# Antibody mutations against an HxlR-family transcriptional regulator

The target is an HxlR-family transcriptional regulator from Thermoactinomycetaceae.

Target sequence: MNRCICPKFEAAIEVLAKKWTGLIIRVLMEKTCRFRDIREQIPQMSERMLAERLKELESNGILVRNVYPETPVRVEYELTDKGRSIEPILDEIQHWAERHL

Starting Fv, with heavy chain (HC) and light chain (LC) each numbered sequentially: VH: EVQLQESGPSLVKPSQTLSLTCSVTGDSRPSNDASWIRKFPGNKLEYMGYIDAQGETYYHPSLKSRISITRDTSKNQYYLQLNSVTTEDTATYYCARNYLAYWGQGTSVTVSS VL: DIVLTQSPATLSVTPGDSVSLSCRASQSVFKYLHWYQQKSHESPRLLIKYASKSISGIPSRFSGSGSGTDFTLSINSVETEDFGMYFCQQDNAEPKTFGGGTKLEIK

Predicted complex (target, then binder):
């Protein structure tokens, strides 16, 4: 009997199912944000955890970190087109939550 | 305000290479995706390909042997090269960032001897 | 390639009418279907993303629905500036493809 778990699905879950990841993506869907902006929307998340999640999302091509050479340096985070394509997935999660939670 | 502007020749002879430039202004984010789309006479749109934030390219299979999309992030420019053109490549060419809803004004290219 | 079939090819209406434009995909694109408007001598404009998600700056009279293979763009109370071409586009599978378009014209 064939296993139903596709390696690509497993890889996607390994990234998208981590604590805070869905919330971070949802915040960035609204606007480009600085680190502090994201922290303010998700106050239970530690700064260390946010930094770790942003690094992982960047390495997976889901967001980009934009550095502007200002004084002080301005750093912003923005979803890529790949990252924005997660929106329908999050909408279905929201729908399920409204029905069952 | 983000603006995209296509530039390049309006007339190209058959068998030559069509080269177009997309210049992006009002946005200094060099890592976003960029797409090339063309509109044939008769209003048919074809998504030609794109270059993603990581520099990887994806091309329409019918064009794969003769298309190249590249970028120069320092100039915030994207380039389309289409080799061995024929009269069937006559179209209006657009660059775009589809998820950000920004399209250039388009440039009309005629392939004729 | 995923073929998107738009119908009708031309839709003639009087300003104030409400209309629906259809896009049918040859195989499921889930919610990865987008709608664009293109007026004469203009570039395409994104109206609706992911089948039903609104776009900032687009009038609320535009709405989208559907998933899988059947999609609809609805325009409540068409205005004179709405006349032009409407295209659906899918990015569920490569190559990304467009529908053949629906021309919305004044009756």
């Amino acid at each position: 009997m064939n296993r139903c778990i596709c390696p690509k699905f497993e890889a996607a879950i390994e990234v998208l199912a981590k604590k805070w990841t869905g919330l971070i993506i949802r915040v960035l869907m609204e606007k480009t944000c600085r680190f502090r902006d994201i922290r303010e929307q998700i106050p239970q998340m530690s700064e260390r955890m946010l930094a770790e999640r942003l690094k992982e999302l960047e390495s997976n091509g889901i967001l980009v970190r934009n550095v502007y050479p200002e004084t002080p340096v301005r750093v912003e985070y923005e979803l890529t087109d790949k990252g924005r394509s997660i929106e329908p997935i999050l909408d279905e999660i929201q729908h399920w939550a409204e029905r069952h939670l | 305000e983000v603006q995209l502007q296509e530039s390049g020749p309006s007339l190209v002879k058959p068998s030559q290479t069509l080269s177009l430039t997309c210049s992006v202004t009002g946005d200094s984010r060099p890592s976003n995706d960029a797409s090339w789309i063309r509109k044939f006479p008769g209003n048919k749109l074809e998504y030609m390909g794109y270059i993603d934030a990581q520099g990887e390219t994806y091309y329409h299979p019918s064009l794969k042997s003769r298309i190249s999309i590249t970028r120069d992030t320092s100039k915030n420019q994207y380039y389309l090269q289409l080799n061995s053109v024929t009269t069937e490549d006559t179209a209006t060419y657009y660059c775009a960032r589809n998820y950000l809803a920004y399209w250039g004004q388009g440039t009309s290219v005629t392939v004729s001897s | 390639d995923i073929v998107l079939t738009q119908s009708p090819a031309t839709l003639s209406v009087t300003p104030g009418d409400s209309v629906s434009l259809s896009c049918r995909a040859s195989q499921s694109v889930f919610k990865y279907l987008h709608w664009y408007q293109q007026k004469s001598h203009e570039s395409p404009r994104l109206l609706i993303k992911y089948a039903s998600k609104s776009i900032s700056g687009i009038p609320s009279r535009f709405s989208g629905s559907g998933s899988g293979t059947d999609f609809t763009l609805s325009i409540n109370s068409v205005e004179t500036e709405d006349f032009g071409m409407y295209f659906c586009q899918q990015d569920n599978a490569e190559p990304k493809t467009f529908g053949g378009g629906t021309k919305l014209e004044i009756k």

All structures and effects here are computed, not measured by experiment.

## HC position 99 and the LC tyrosines

Round 1 applies HC Arg29His + HC Tyr99Asp to the starting design, our first baseline. HC Arg29 grazes target Thr32, Asn66, Tyr68 and Glu78, while HC Tyr99 rests against target Asp81 and Arg84. The model predicts severely impaired binding. It cannot place the variant reliably, so there are no new contacts to read. Repulsion between the new carboxylate and target Asp81 is one plausible cause.

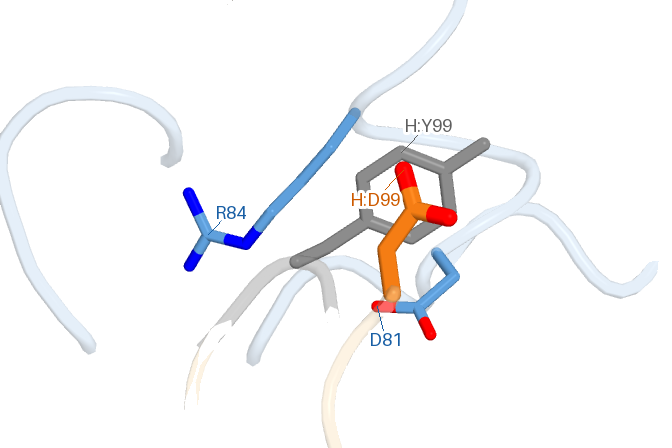
HC Tyr99Asp overlaid on the baseline pose near target Asp81 and Arg84, with the old side chain gray, the new one orange and target residues blue. In every panel, a dashed line is a polar contact in that particular model; the text follows the consensus of the predictions, so the two can differ.

Round 2 is HC Ser31Arg + LC Tyr32Leu. HC Ser31 brushes target Val64 and Asn66. LC Tyr32 lies against target Ser85 and Pro88 and hydrogen bonds to the Ser85 backbone. Predicted engagement wanes sharply, leaving no dependable pose. Leucine offers neither a flat ring nor a hydroxyl, though the bulky arginine could also be responsible.

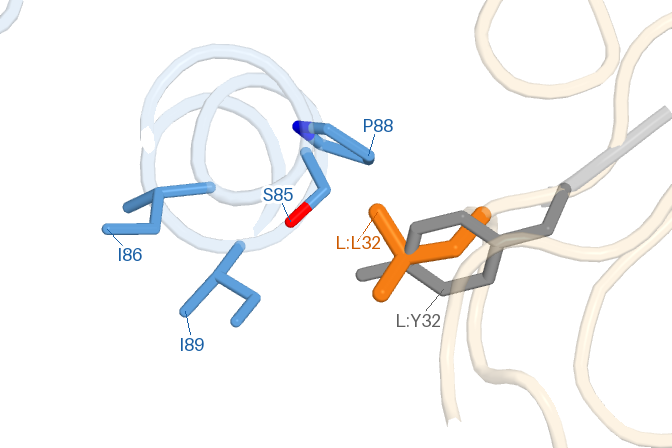
LC Tyr32Leu beside target Ser85, Ile86, Pro88 and Ile89.

Round 3 pairs HC Tyr99Gln + LC Tyr50Gln. HC Tyr99 covers target Asp81 and Arg84. LC Tyr50 covers target Ser85, Glu87 and Pro88 and hydrogen bonds to the Arg84 backbone. Against the baseline, modelled binding is judged far worse, and the docking is uncertain. Two flexible amides probably cannot replace the contact surface of two rings.

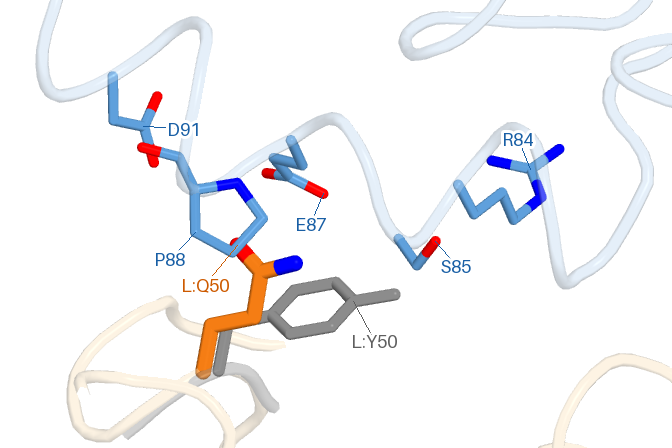
LC Tyr50Gln overlaid on the baseline pose near target Arg84, Ser85, Glu87 and Pro88.

Round 4 tries HC Ser28Thr + LC Tyr32Asp. HC Ser28 has no consistent target contact, whereas LC Tyr32 sits on target Ser85 and Pro88. Were the binder to take on both, the expected result would be a large loss of binding. No trustworthy complex emerges. I suspect the aspartate, which is short, charged and a poor partner for a proline ring.

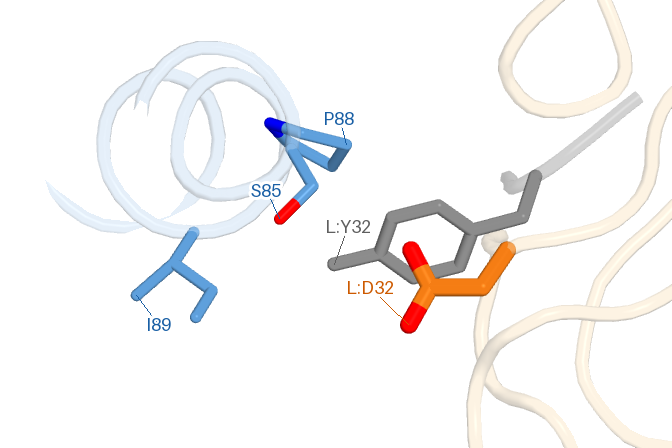
LC Tyr32Asp beside target Ser85, Pro88 and Ile89.

Round 5 brings HC Ser31Ala + HC Tyr99Phe, changing the serine that skims target Val64 and Asn66 and the tyrosine on target Asp81 and Arg84. The computed outcome is positive for binding, and this becomes the baseline.

HC Ala31 remains a marginal contact, while the HC Phe99 backbone hydrogen bonds to target Asp81. HC Asn32 now meets target Val64 and bonds to the Leu79 backbone, and HC Asp33 bonds to the Asp81 backbone. The heavy chain seems to seat more snugly, though neither mutation can take sole credit.

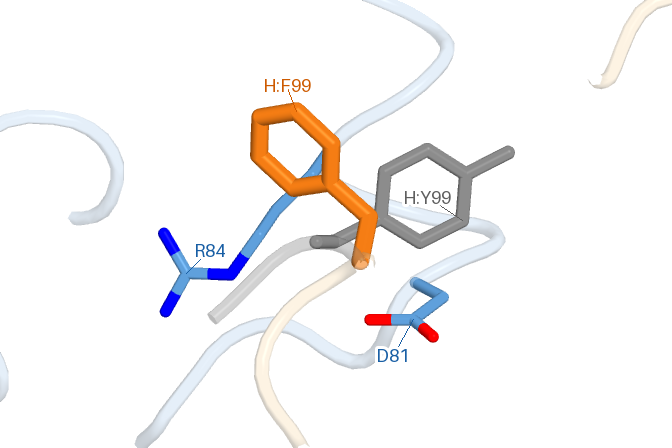
HC Tyr99Phe beside target Asp81 and Arg84.

## CDR-H1 and the LC contacts along the target helix

Round 6 is HC Arg29Val + LC Tyr50Arg. In this baseline, HC Arg29 hydrogen bonds to the target Val67 backbone, leans on target Tyr68 and bonds to it through its own backbone. LC Tyr50 still lies across target Ser85, Glu87 and Pro88. The model output is heavily impaired binding, without a settled pose. Arginine might look attractive near Glu87, but it could suffer from nearby target Arg84 and the loss of the ring.

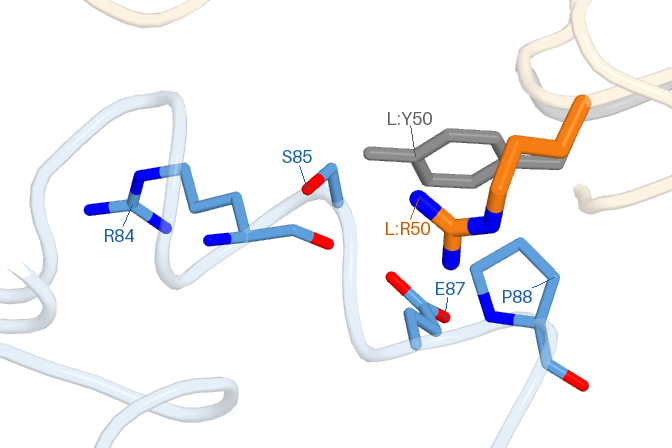
LC Tyr50Arg overlaid on the baseline pose near target Arg84, Ser85, Glu87 and Pro88.

Round 7 combines HC Arg29Ser + LC Tyr32Leu, replacing the arginine at target Val67 and Tyr68 and the tyrosine at target Ser85 and Pro88. Modelled engagement falls steeply, and the variant cannot be positioned with confidence. LC Leu32 has now fared badly with two different partners, which strengthens the suspicion against it.

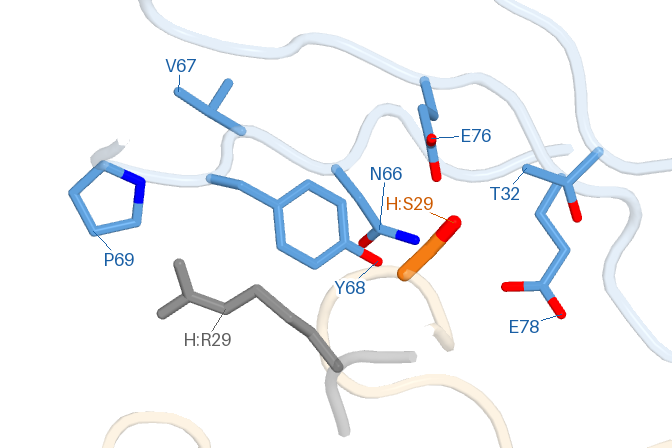
HC Arg29Ser overlaid on the baseline pose near target Asn66, Val67, Tyr68 and Glu78.

Round 8 introduces HC Asp33Arg + LC Tyr32Arg. HC Asp33 touches target Asp81 and bonds to its backbone despite their like charges, and LC Tyr32 bonds to the target Ser85 backbone. Predicted binding is judged far worse than the baseline's, with no clear docking. Charge reversal at HC 33 looks sensible on paper, but arginine may be too long there, and the LC ring is lost as well.

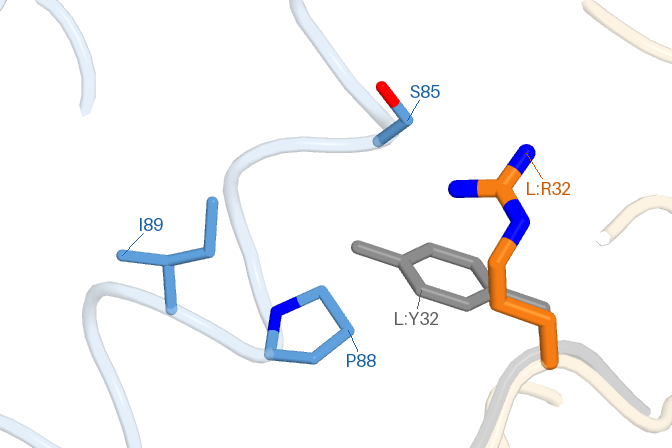
LC Tyr32Arg overlaid on the baseline pose near target Ser85, Pro88 and Ile89.

Round 9 tests HC Asn98Asp + LC Tyr50Phe. HC Asn98 hydrogen bonds to target Arg84, and LC Tyr50 bonds to the backbone of that same residue. Adopting the pair would mean a major predicted loss of binding. No reliable pose results. Either the missing hydroxyl or an extra negative charge near target Glu78 and Asp81 could be the cause.

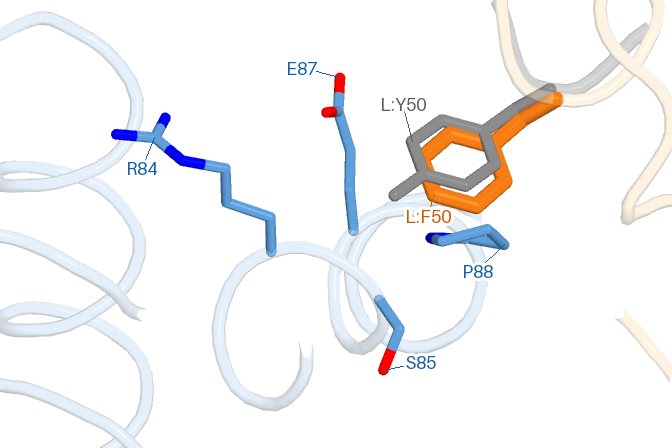
LC Tyr50Phe overlaid on the baseline pose near target Arg84, Ser85, Glu87 and Pro88.

Round 10 is HC Ala53Met + LC Lys53Tyr. HC Ala53 just reaches target Val64 and Thr80. LC Lys53 forms salt bridges with target Glu87 and Asp91, although target Arg26 is close by. The computed outcome is strongly negative for binding, and the complex is poorly defined. Tyrosine cannot keep those salt bridges, and methionine may crowd the HC side.

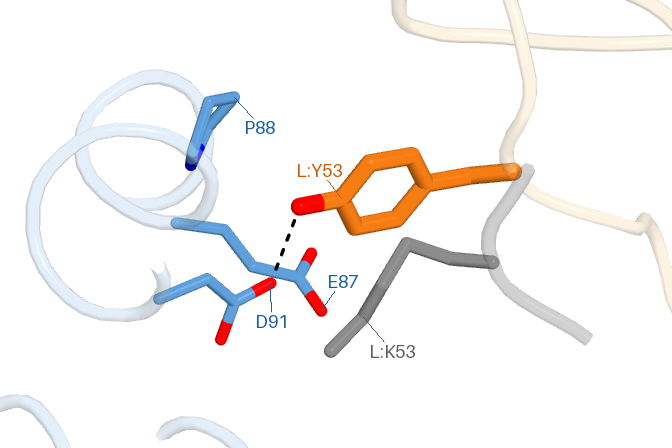
LC Lys53Tyr beside target Glu87, Pro88 and Asp91.

Round 11 makes HC Arg29Gly + HC Asp33Thr, at the residues contacting target Val67 and Tyr68, and target Asp81, respectively. The model predicts impaired binding.

HC Thr33 hydrogen bonds to target Asp81 without the charge conflict, and HC Ala53 settles against target Thr80. However, HC Gly29 makes no lasting contact, HC Asn32 loses target Val64 and Leu79, and HC Asn98 loses its bond to target Arg84. Those losses apparently outweigh the local gain.

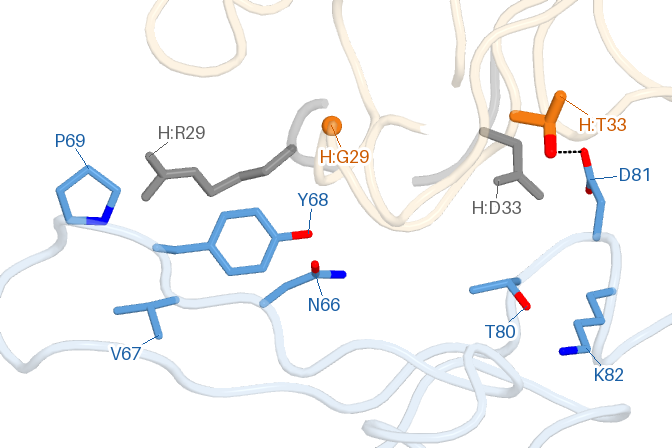
HC Asp33Thr and HC Arg29Gly with target Asn66, Val67, Tyr68, Thr80 and Asp81.

## CDR-H3 and CDR-L2 around target Arg84

Round 12 tries HC Asn98Thr + LC Tyr50Phe, changing two residues that hydrogen bond to target Arg84, the tyrosine through the target's backbone. Predicted engagement intensifies, and both mutations join the baseline.

HC Thr98 nestles against target Arg84. LC Phe50 gives up the hydrogen bond but still covers target Ser85, Glu87 and Pro88, and HC Phe99 gains contact with target Asp81 and Ser85. This variant differs from round 9 only at HC 98, so threonine is clearly favored over aspartate there, and the LC 50 hydroxyl appears dispensable.

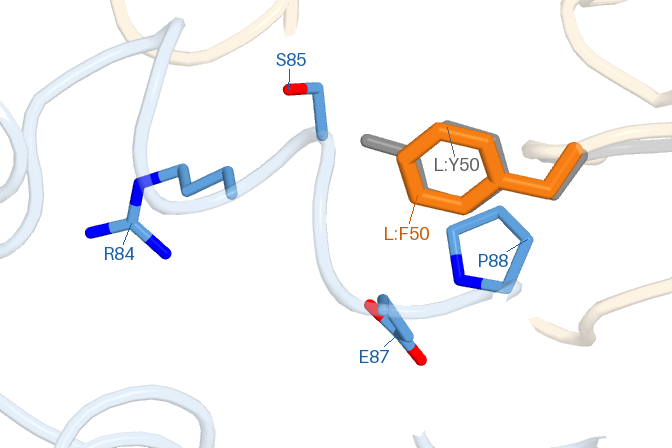
LC Tyr50Phe beside target Arg84, Ser85, Glu87 and Pro88.

Round 13 is HC Ala31Asn + HC Phe99Met. By now HC Ala31 has no stable contact, while HC Phe99 touches target Asp81, Arg84 and Ser85 and bonds to Asp81 through its backbone. Modelled binding is judged better, making this the new baseline.

HC Asn31 lightly touches target Val64 and Asn66. HC Met99 keeps the backbone bond and the Asp81 and Arg84 contacts, but drops Ser85. These contacts do not explain the gain, though they show that HC 99 need not be aromatic.

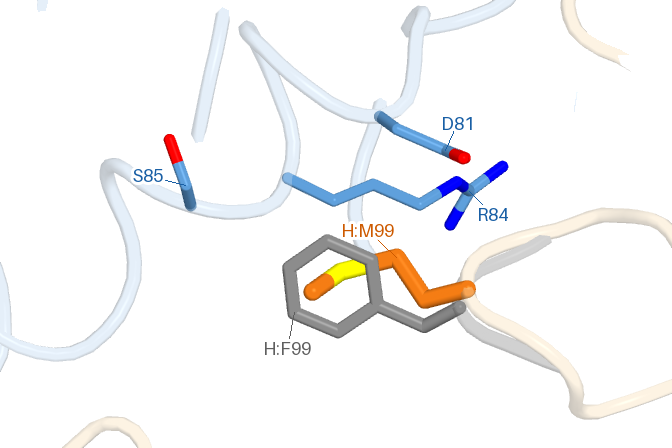
HC Phe99Met beside target Asp81, Arg84 and Ser85.

Round 14 pairs HC Asp33Tyr + HC Thr98Ser. HC Asp33 bonds to the target Asp81 backbone, and HC Thr98 sits against target Arg84. Taking these on would be expected to cost a great deal of binding.

HC Tyr33 touches target Asp81 without the hydrogen bond, and HC Ser98 leaves Arg84 and only grazes Asp81. HC Arg29 gains contact with target Tyr68, but HC Asn32 loses target Val64, Glu78 and Leu79. The large ring may displace its neighbor, while serine lacks the methyl group that probably helps threonine fit.

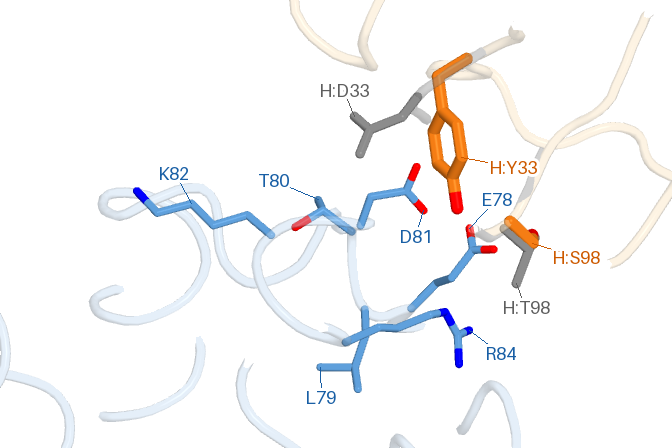
HC Asp33Tyr and HC Thr98Ser with target Glu78, Leu79, Asp81 and Arg84.

Round 15 applies HC Asp27Leu + LC Phe50Glu. HC Asp27 skims target Tyr68, and LC Phe50 spans target Ser85, Glu87 and Pro88. The computed outcome is sharply negative for binding, with no credible placement. A carboxylate beside target Glu87, in place of a ring, is the likelier cause.

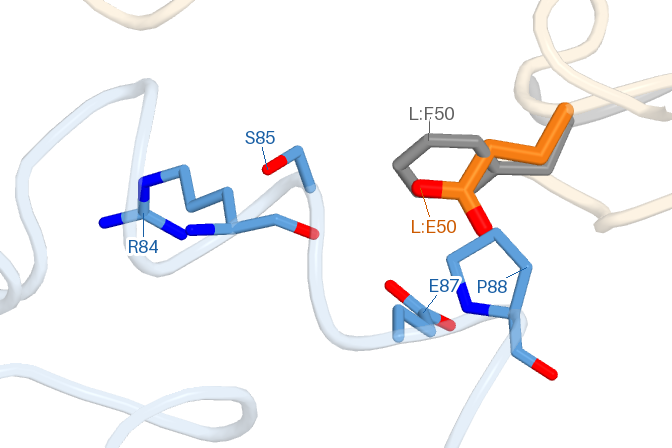
LC Phe50Glu overlaid on the baseline pose near target Arg84, Ser85, Glu87 and Pro88.

Round 16 tests HC Thr98Glu + LC Phe50Tyr, at the threonine against target Arg84 and the ring over target Ser85, Glu87 and Pro88. The model output is weaker binding.

LC Tyr50 regains its bond to the target Arg84 backbone but loses Ser85. HC Glu98 forms a salt bridge with target Arg84 while also approaching target Glu78. That repulsion, plus the cost of stripping water from a charge, may cancel the benefit.

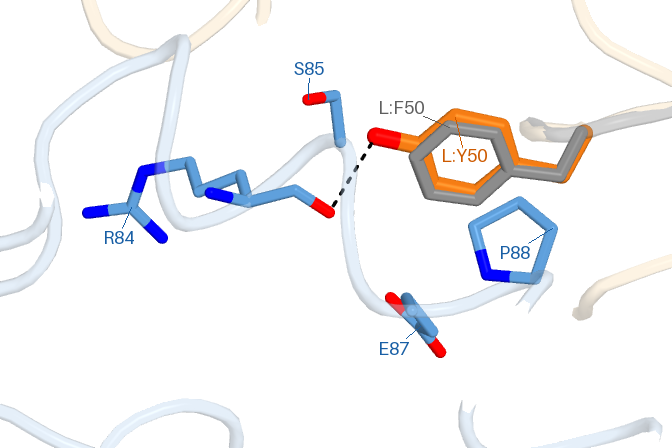
LC Phe50Tyr beside target Arg84, Ser85, Glu87 and Pro88.

Round 17 is HC Gln54Ser + LC Phe50Leu. HC Gln54 brushes target Glu58 and Gly61, and LC Phe50 covers target Ser85, Glu87 and Pro88. Predicted engagement wanes.

HC Ser54 has no persistent contact. LC Leu50 holds target Glu87 and Pro88 but misses Ser85, and LC Lys53 is no longer near target Arg26. Leucine seems to fill the site less completely than a ring.

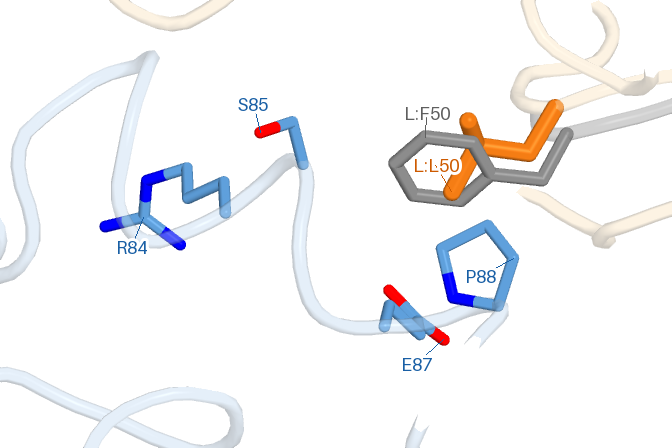
LC Phe50Leu beside target Arg84, Ser85, Glu87 and Pro88.

Round 18 combines HC Asp27Val + HC Thr98Glu, changing the light contact with target Tyr68 and the threonine on target Arg84. Against the baseline, predicted binding is judged worse.

HC Val27 makes no regular contact, and HC Glu98 again bridges to target Arg84 near Glu78. The same pattern with a different partner suggests that acid is a poor choice at HC 98.

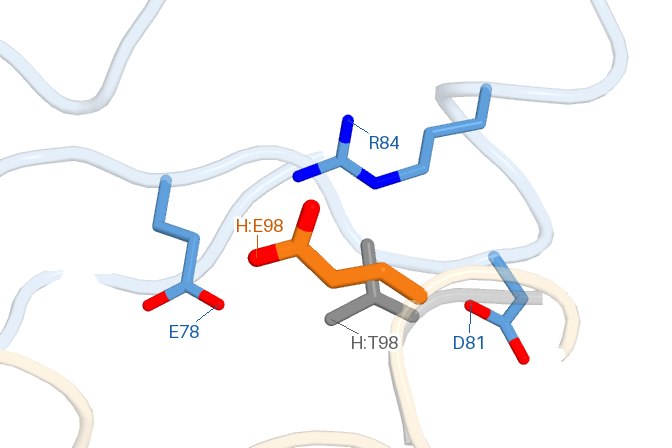
HC Thr98Glu beside target Glu78, Asp81 and Arg84.

## The whole interface

The best design is the round 13 variant, which differs from the start by HC Ser31Asn + HC Asn98Thr + HC Tyr99Met + LC Tyr50Phe. It is predicted to bind far better than the start, with a confidently modelled interface.

Final sequence: VH: EVQLQESGPSLVKPSQTLSLTCSVTGDSRPNNDASWIRKFPGNKLEYMGYIDAQGETYYHPSLKSRISITRDTSKNQYYLQLNSVTTEDTATYYCARTMLAYWGQGTSVTVSS VL: DIVLTQSPATLSVTPGDSVSLSCRASQSVFKYLHWYQQKSHESPRLLIKFASKSISGIPSRFSGSGSGTDFTLSINSVETEDFGMYFCQQDNAEPKTFGGGTKLEIK

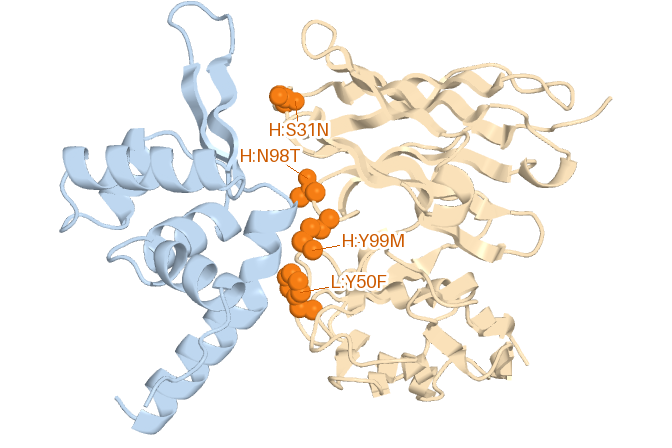
The final complex, with the target pale blue, the binder pale orange and side chains that differ from the start as orange spheres.

Along the target helix, the predictions favor two LC rings around target Ser85 and Pro88: tyrosine at LC 32, with its bond to the Ser85 backbone, and phenylalanine at LC 50. Beside them, LC Lys49 pairs with target Glu87, and LC Lys53 pairs with both Glu87 and Asp91.

At target Asp81 and Arg84, they favor uncharged side chains that fit closely: threonine at HC 98 and methionine or phenylalanine at HC 99. In CDR-H1, HC Pro30 meets target Asn66, HC Asn32 hydrogen bonds to target Glu78 and the Leu79 backbone, and HC Asp33 bonds to the Asp81 backbone.

The predictions argue against nonaromatic residues at LC 32 and LC 50, acids at HC 98 and HC 99, and bulky residues at HC 33. No variant replacing HC Arg29 or LC Lys53 improves on its baseline either. Since every round changes two residues, most of these single-position preferences remain inferences.